Biochemist: The target is the chloroplastic ATP synthase delta chain of Sorghum bicolor, with this sequence: AEAAADSYASALSEVAVENGTLEQTVSDLEKLQKIFADETVAEFFDNPTVPREEKTALIDEIAKSYELQPHVVNFINVVVDNFRATILPEIVVEFENIFNSLTGTEVATVTSVVQLESQDLAQIAQHVQKMTGAKNVRLKTQLDPELIAGFTVQYGRDGSSLIDMSVRKQIEEITSEFELPDVPLEV

The starting minibinder is: SLSPSAKRFIKVLIRIIPIMPDDEQKKEMIKRLINSLPPDDYEELLELVTDSSLKEEIKAIIQ

Structural biologist: All the structures and outcomes here are model predictions, untested by experiment.

Biochemist: What happens with F9L in the binder's first helix and R32G in its second?

Structural biologist: The design is far less likely to bind, by the model, and has no reliable pose. F9 lay against target A57, L58 and E61, while R32 formed a salt bridge with target E61, touched K64 and hydrogen-bonded to S65. Losing either the ring or the charge could be responsible.

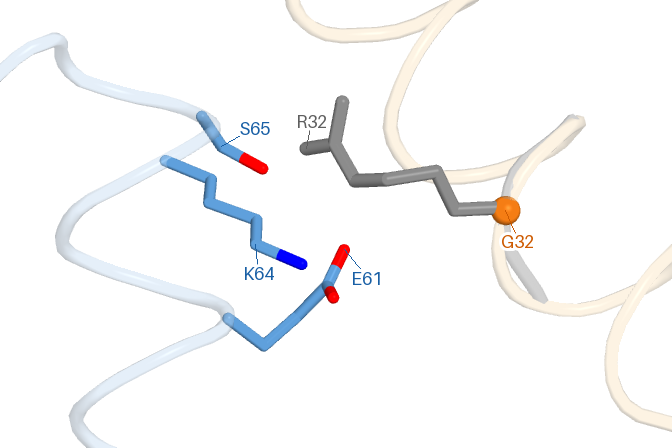
R32G on the parent's pose near target E61, K64 and S65, with the old side chain gray, the new orange and target residues blue. Each close-up shows one of several predicted models, with close polar atoms joined by dashes; the text follows the consensus of the predictions, so the two can differ.

Biochemist: And V12F, in the first helix?

Structural biologist: Predicted binding becomes much less likely. V12 nestles against the target's hydrophobic V41, F44 and L58. Phenylalanine is hydrophobic too, but probably too bulky, and the model cannot place this binder confidently.

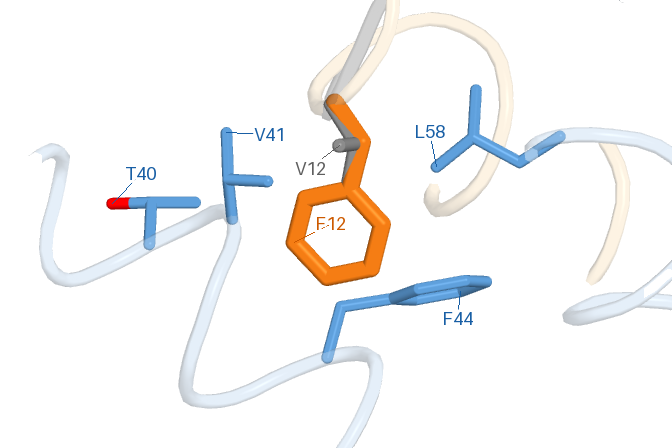
V12F on the parent's pose, beside target V41, F44 and L58.

Biochemist: What about F9Y with R15P, both in that helix?

Structural biologist: This design is more likely to bind, by the model, and becomes the parent. Y9 keeps target A57 and L58 but leaves E61. P15 still touches target D38, without arginine's salt bridge to it or hydrogen bond to T40. Meanwhile binder V12, I16 and I19 gain packing against target T40, L58 and I35, respectively. The helix may sit more snugly, though neither replacement can be credited alone.

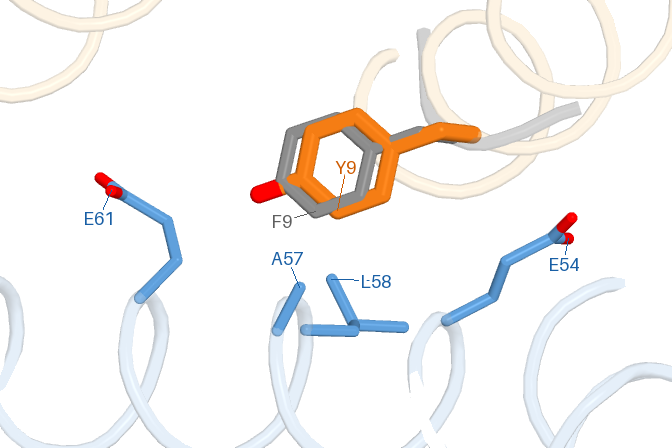
F9Y beside target A57, L58 and E61.

Biochemist: How does S5R, early in the first helix, fare?

Structural biologist: The predicted chance of binding hardly moves, so the parent stays. Serine's hydrogen bond to target E54 gives way to packing and a salt bridge. Binder R8 already pairs with that glutamate, so another positive charge may add little.

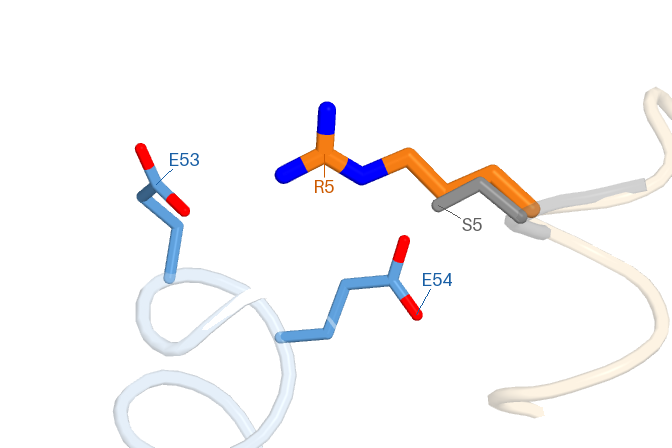
S5R near target E53 and E54.

Biochemist: One turn along, what does R8L do?

Structural biologist: It leaves the design far less likely to bind, by the model, with no dependable pose. R8 rests against target F44 and forms the salt bridge with E54. Leucine offers a hydrophobic surface, but presumably misses arginine's reach and charge.

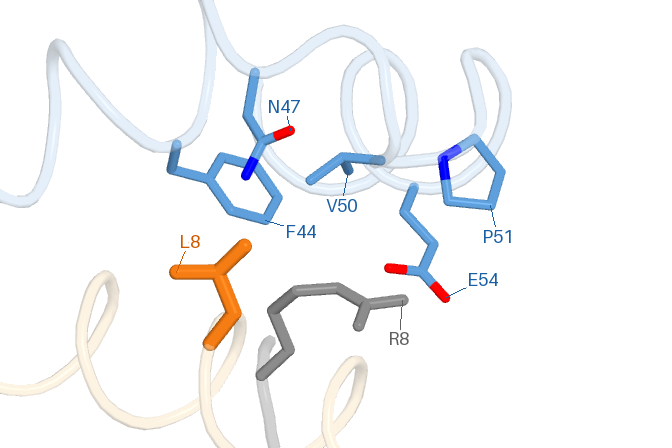
R8L near target F44, V50 and E54.

Biochemist: Suppose we take M20L in the loop and Q25D in the second helix?

Structural biologist: Binding is less likely, by the model, and the parent stands. M20 lay against target S65 and Y66, with a backbone hydrogen bond to Y66; leucine only grazes them. D25 touches target S65 in place of glutamine's hydrogen bond to E67, whose charge might repel aspartate. The first helix also trades contacts: binder Y9, for instance, gains target F44 and E54 but loses A57.

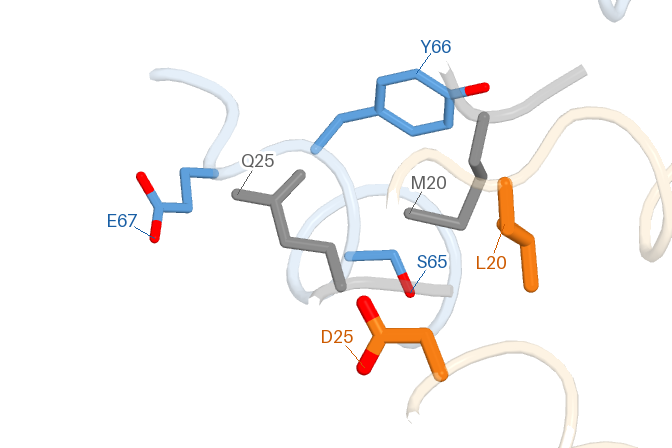
M20L and Q25D beside target S65, Y66 and E67.

Biochemist: And R8M together with I16F, in the first helix?

Structural biologist: The model rates binding far less likely and settles on no pose. Methionine cannot keep R8's salt bridge to target E54. I16 fits among target I35, V41, L58 and I62, where a ring may be crowded. Either change could suffice.

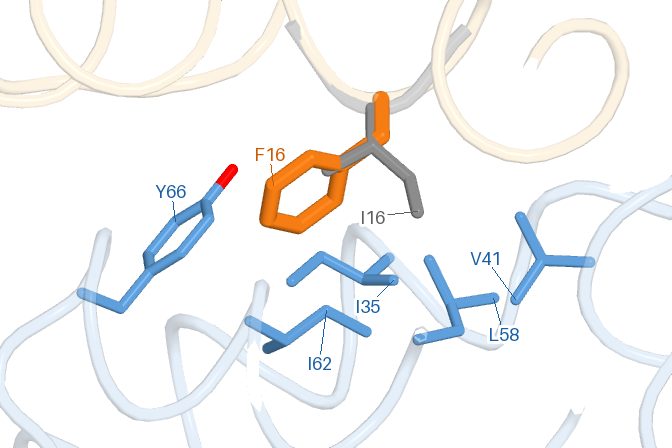
I16F on the parent's pose, among target I35, V41, L58 and I62.

Biochemist: What comes of S5Y with Y9E?

Structural biologist: A design much less likely to bind, by the model, with an uncertain placement. S5 hydrogen-bonded to target E54, and Y9 covered A57 and L58. I suspect the glutamate, which brings negative charge to a nonpolar spot flanked by target E54 and E61, but the pair isn't separated.

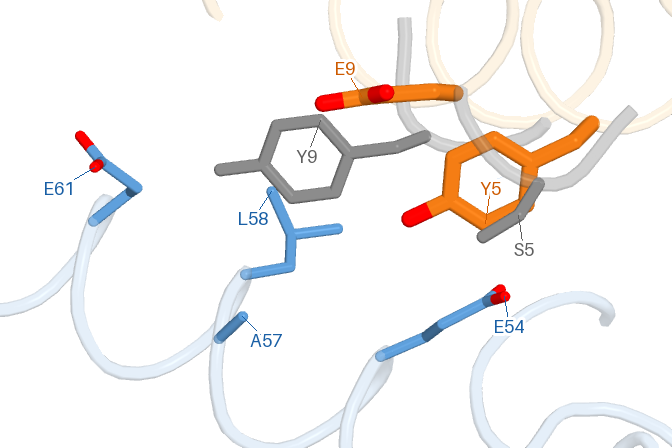
Y9E and S5Y near target E54, A57, L58 and E61.

Biochemist: How about K11I and I16P, also in the first helix?

Structural biologist: The predicted likelihood of binding falls steeply, and no trustworthy pose emerges. K11 only brushed target T40, whereas I16 filled the hydrophobic patch around target L58. Proline would give up much of that packing and could distort the helix, making it the likelier cause.

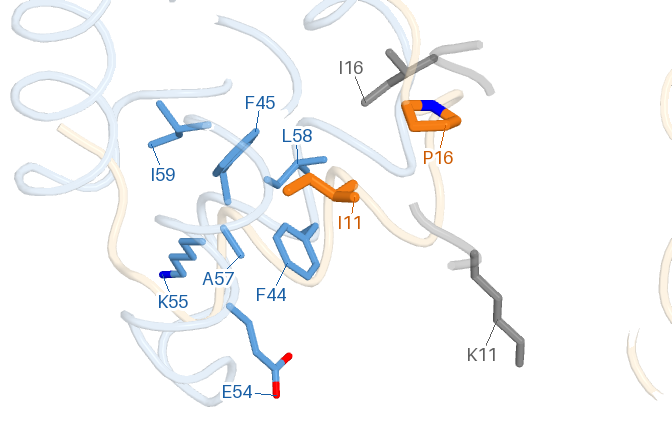
I16P and K11I on the parent's pose, with target F44, E54 and L58.

Biochemist: And I16S alone?

Structural biologist: This design is far less likely to bind, by the model, which cannot position it reliably. Small, polar serine would leave target I35, V41, L58 and I62 poorly covered. With nothing else changed, this suggests that hydrophobic packing here anchors the binder.

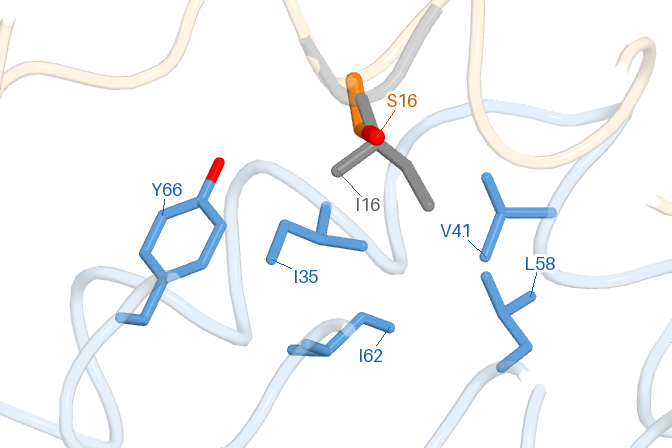
I16S on the parent's pose, among target I35, V41, L58 and I62.

Biochemist: What about P15K paired with R32L?

Structural biologist: Binding looks far less likely to the model, and the pose is unresolved. P15 touched target D38, which ought to suit lysine. Leucine removes R32's close approach to the like-charged target K64, but also its salt bridge to E61 and hydrogen bond to S65. Those losses may dominate, although R32 is never replaced alone.

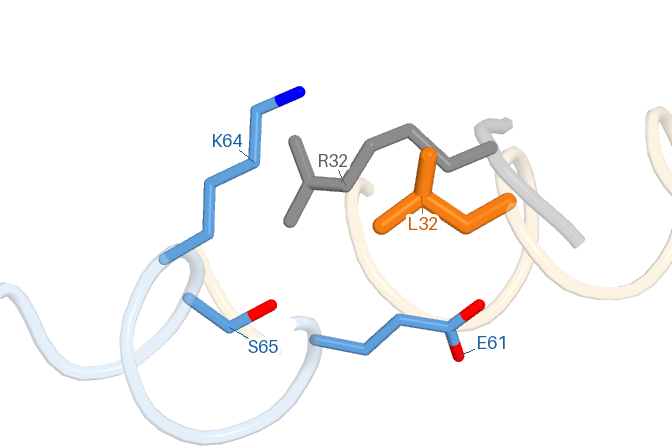
R32L near target E61, K64 and S65.

Biochemist: Does R8N change the prediction?

Structural biologist: Yes, the design is much less likely to bind and lacks a convincing pose. Asparagine is polar but short and neutral, ill-equipped to lie along target F44 and pair with E54. Taken with leucine, it suggests that neither polarity nor hydrophobicity alone can stand in for arginine.

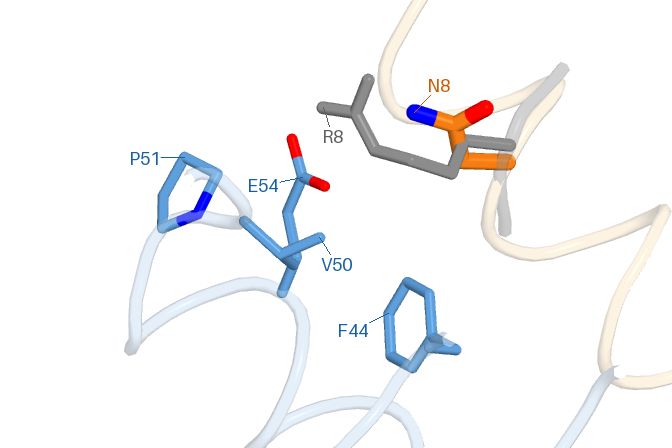
R8N near target F44, V50 and E54.

Biochemist: And S5N with Y9V?

Structural biologist: By the model, the chance of binding drops sharply, with no secure placement. Asparagine could in principle keep serine's hydrogen bond to target E54. Valine, however, may be too short to cover target A57 and L58 as tyrosine does, and it is less suited to a helix.

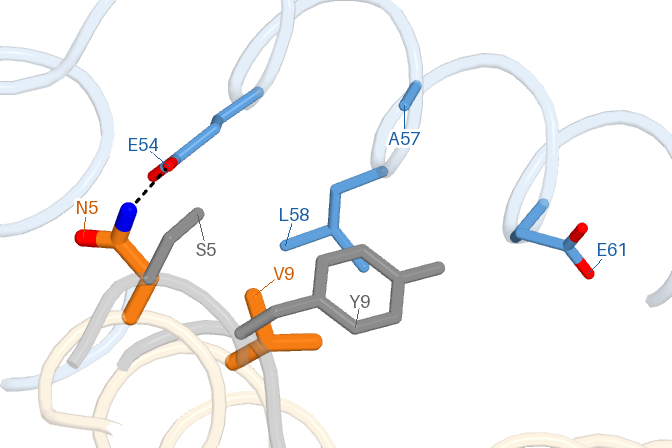
Y9V and S5N near target E54, A57, L58 and E61.

Biochemist: What happens with I16L and, in the second helix, M29E?

Structural biologist: This pair is far less likely to bind, by the model, and its pose is unreliable. Leucine keeps the hydrophobicity but changes the branching that meets target I35, V41, L58 and I62. M29 rested on target E61, which would probably repel glutamate, so I cannot say whether leucine alone is tolerated.

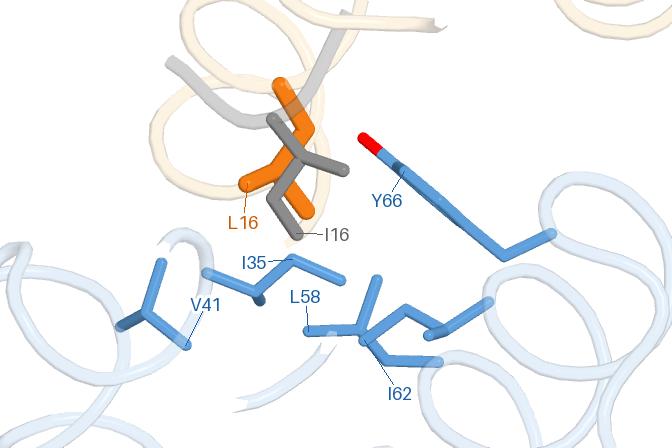
I16L among target I35, V41, L58 and I62.

Biochemist: How do S5A and L13T do, in the first helix?

Structural biologist: The design is about as likely to bind, by the model, and the parent is kept. Alanine loses the hydrogen bond to target E54, which thus seems dispensable. L13 only skimmed target L58 and E61, and threonine skims just L58. Binder R8 and I16 lose packing on target F44 and L58, respectively, at no evident cost.

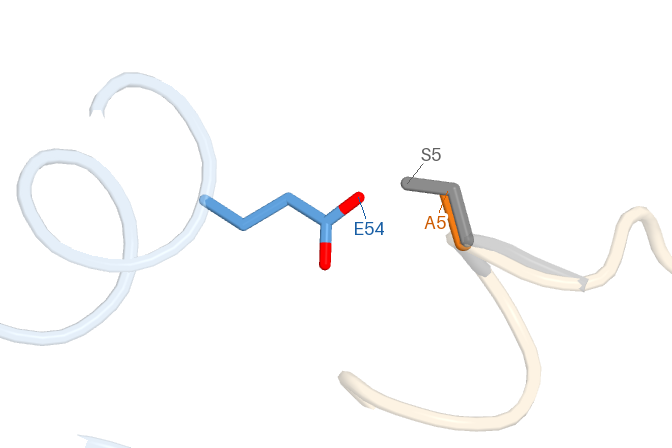
S5A beside target E54.

Biochemist: And M29Y by itself?

Structural biologist: Predicted binding is far less likely, with no clear pose. Methionine lay against target E61, and a rigid ring may not fit where that flexible chain did. That contact alone doesn't explain so large an effect.

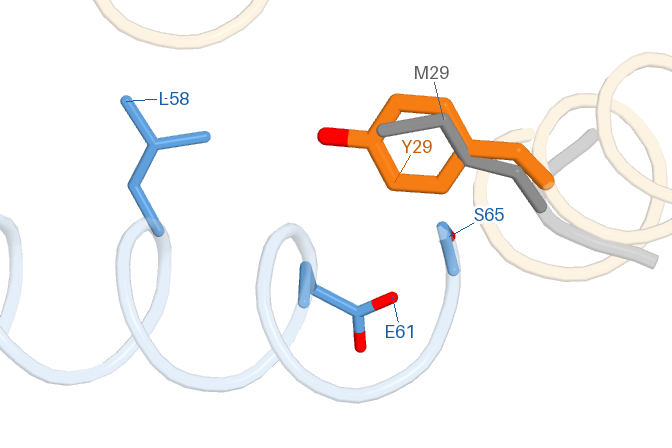
M29Y near target L58, E61 and S65.

Biochemist: What does V12A do?

Structural biologist: It makes the design more likely to bind, by the model, and gives us a new parent. Valine touched target T40, V41, F44 and L58; alanine keeps only F44, while binder L13 now packs against target L58. Given the phenylalanine result, space seems tight here. Alanine may let the helix settle closer, and it also favors helical structure.

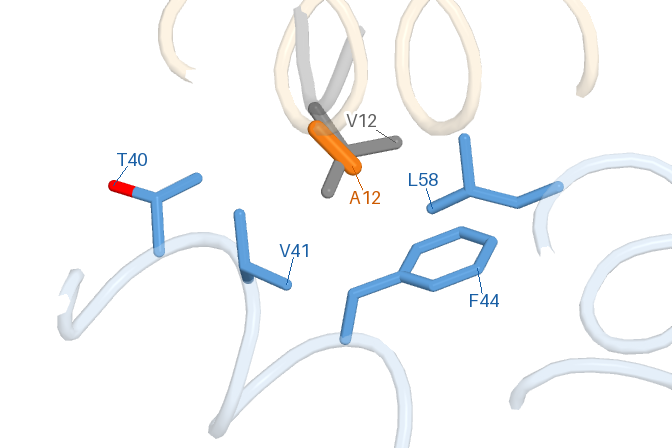
V12A beside target T40, V41, F44 and L58.

Biochemist: And P15R with M20Q?

Structural biologist: The model finds this design more likely to bind, so both replacements are kept. Arginine restores the salt bridge to target D38 and packing on T40. Q20 retains methionine's packing and backbone hydrogen bond with target Y66, and adds hydrogen bonding to S65, including its backbone. Binder R8 gains target V50, Q25 trades target E67 for S65, and R32 loses its hydrogen bond to target S65. Either replacement could supply the gain.

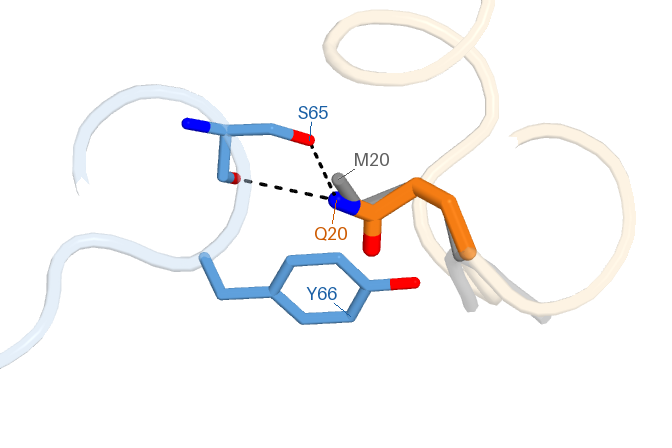
M20Q beside target S65 and Y66.

Biochemist: Which design comes out best overall?

Structural biologist: That last one, which has a confidently modelled interface and is far more likely to bind than the start, by the model. It carries F9Y, V12A and M20Q, with position 15 back to arginine: SLSPSAKRYIKALIRIIPIQPDDEQKKEMIKRLINSLPPDDYEELLELVTDSSLKEEIKAIIQ

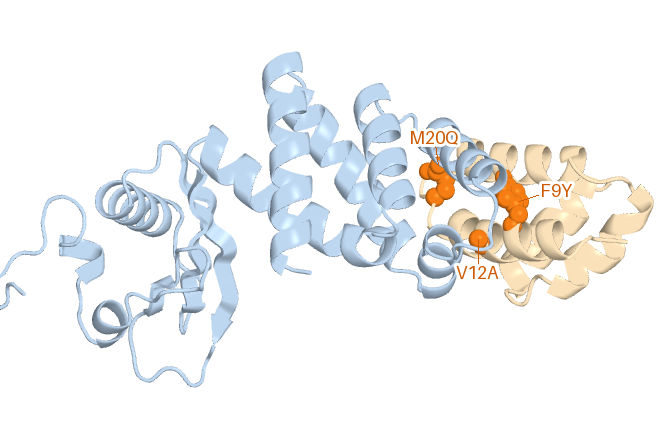
The final complex, with the target pale blue, the binder pale orange and side chains that differ from the start as orange spheres.

Biochemist: So what does this target want from a binder?

Structural biologist: The predictions favor a first helix that fits the target's hydrophobic patch closely: isoleucine at binder position 16 against I35, V41, L58 and I62, a small residue at 12 against F44, and probably an aromatic at 9 over A57 and L58. Binder I19 extends that packing to target K34 and I35.

Around the patch, they favor arginines facing the target's acids. The case is clearest for binder R8 with target E54, less certain for R32 with E61, and weakest for R15 with D38. Flexible methionine suits binder position 29, and glutamine at 20 appears to suit target S65 and Y66, while position 5 tolerates alanine or arginine.

They argue against bulky rings at binder positions 12 and 29, a small polar residue at 16 and a neutral one at 8. From paired replacements only, they also caution against negative charge beside the target's glutamates.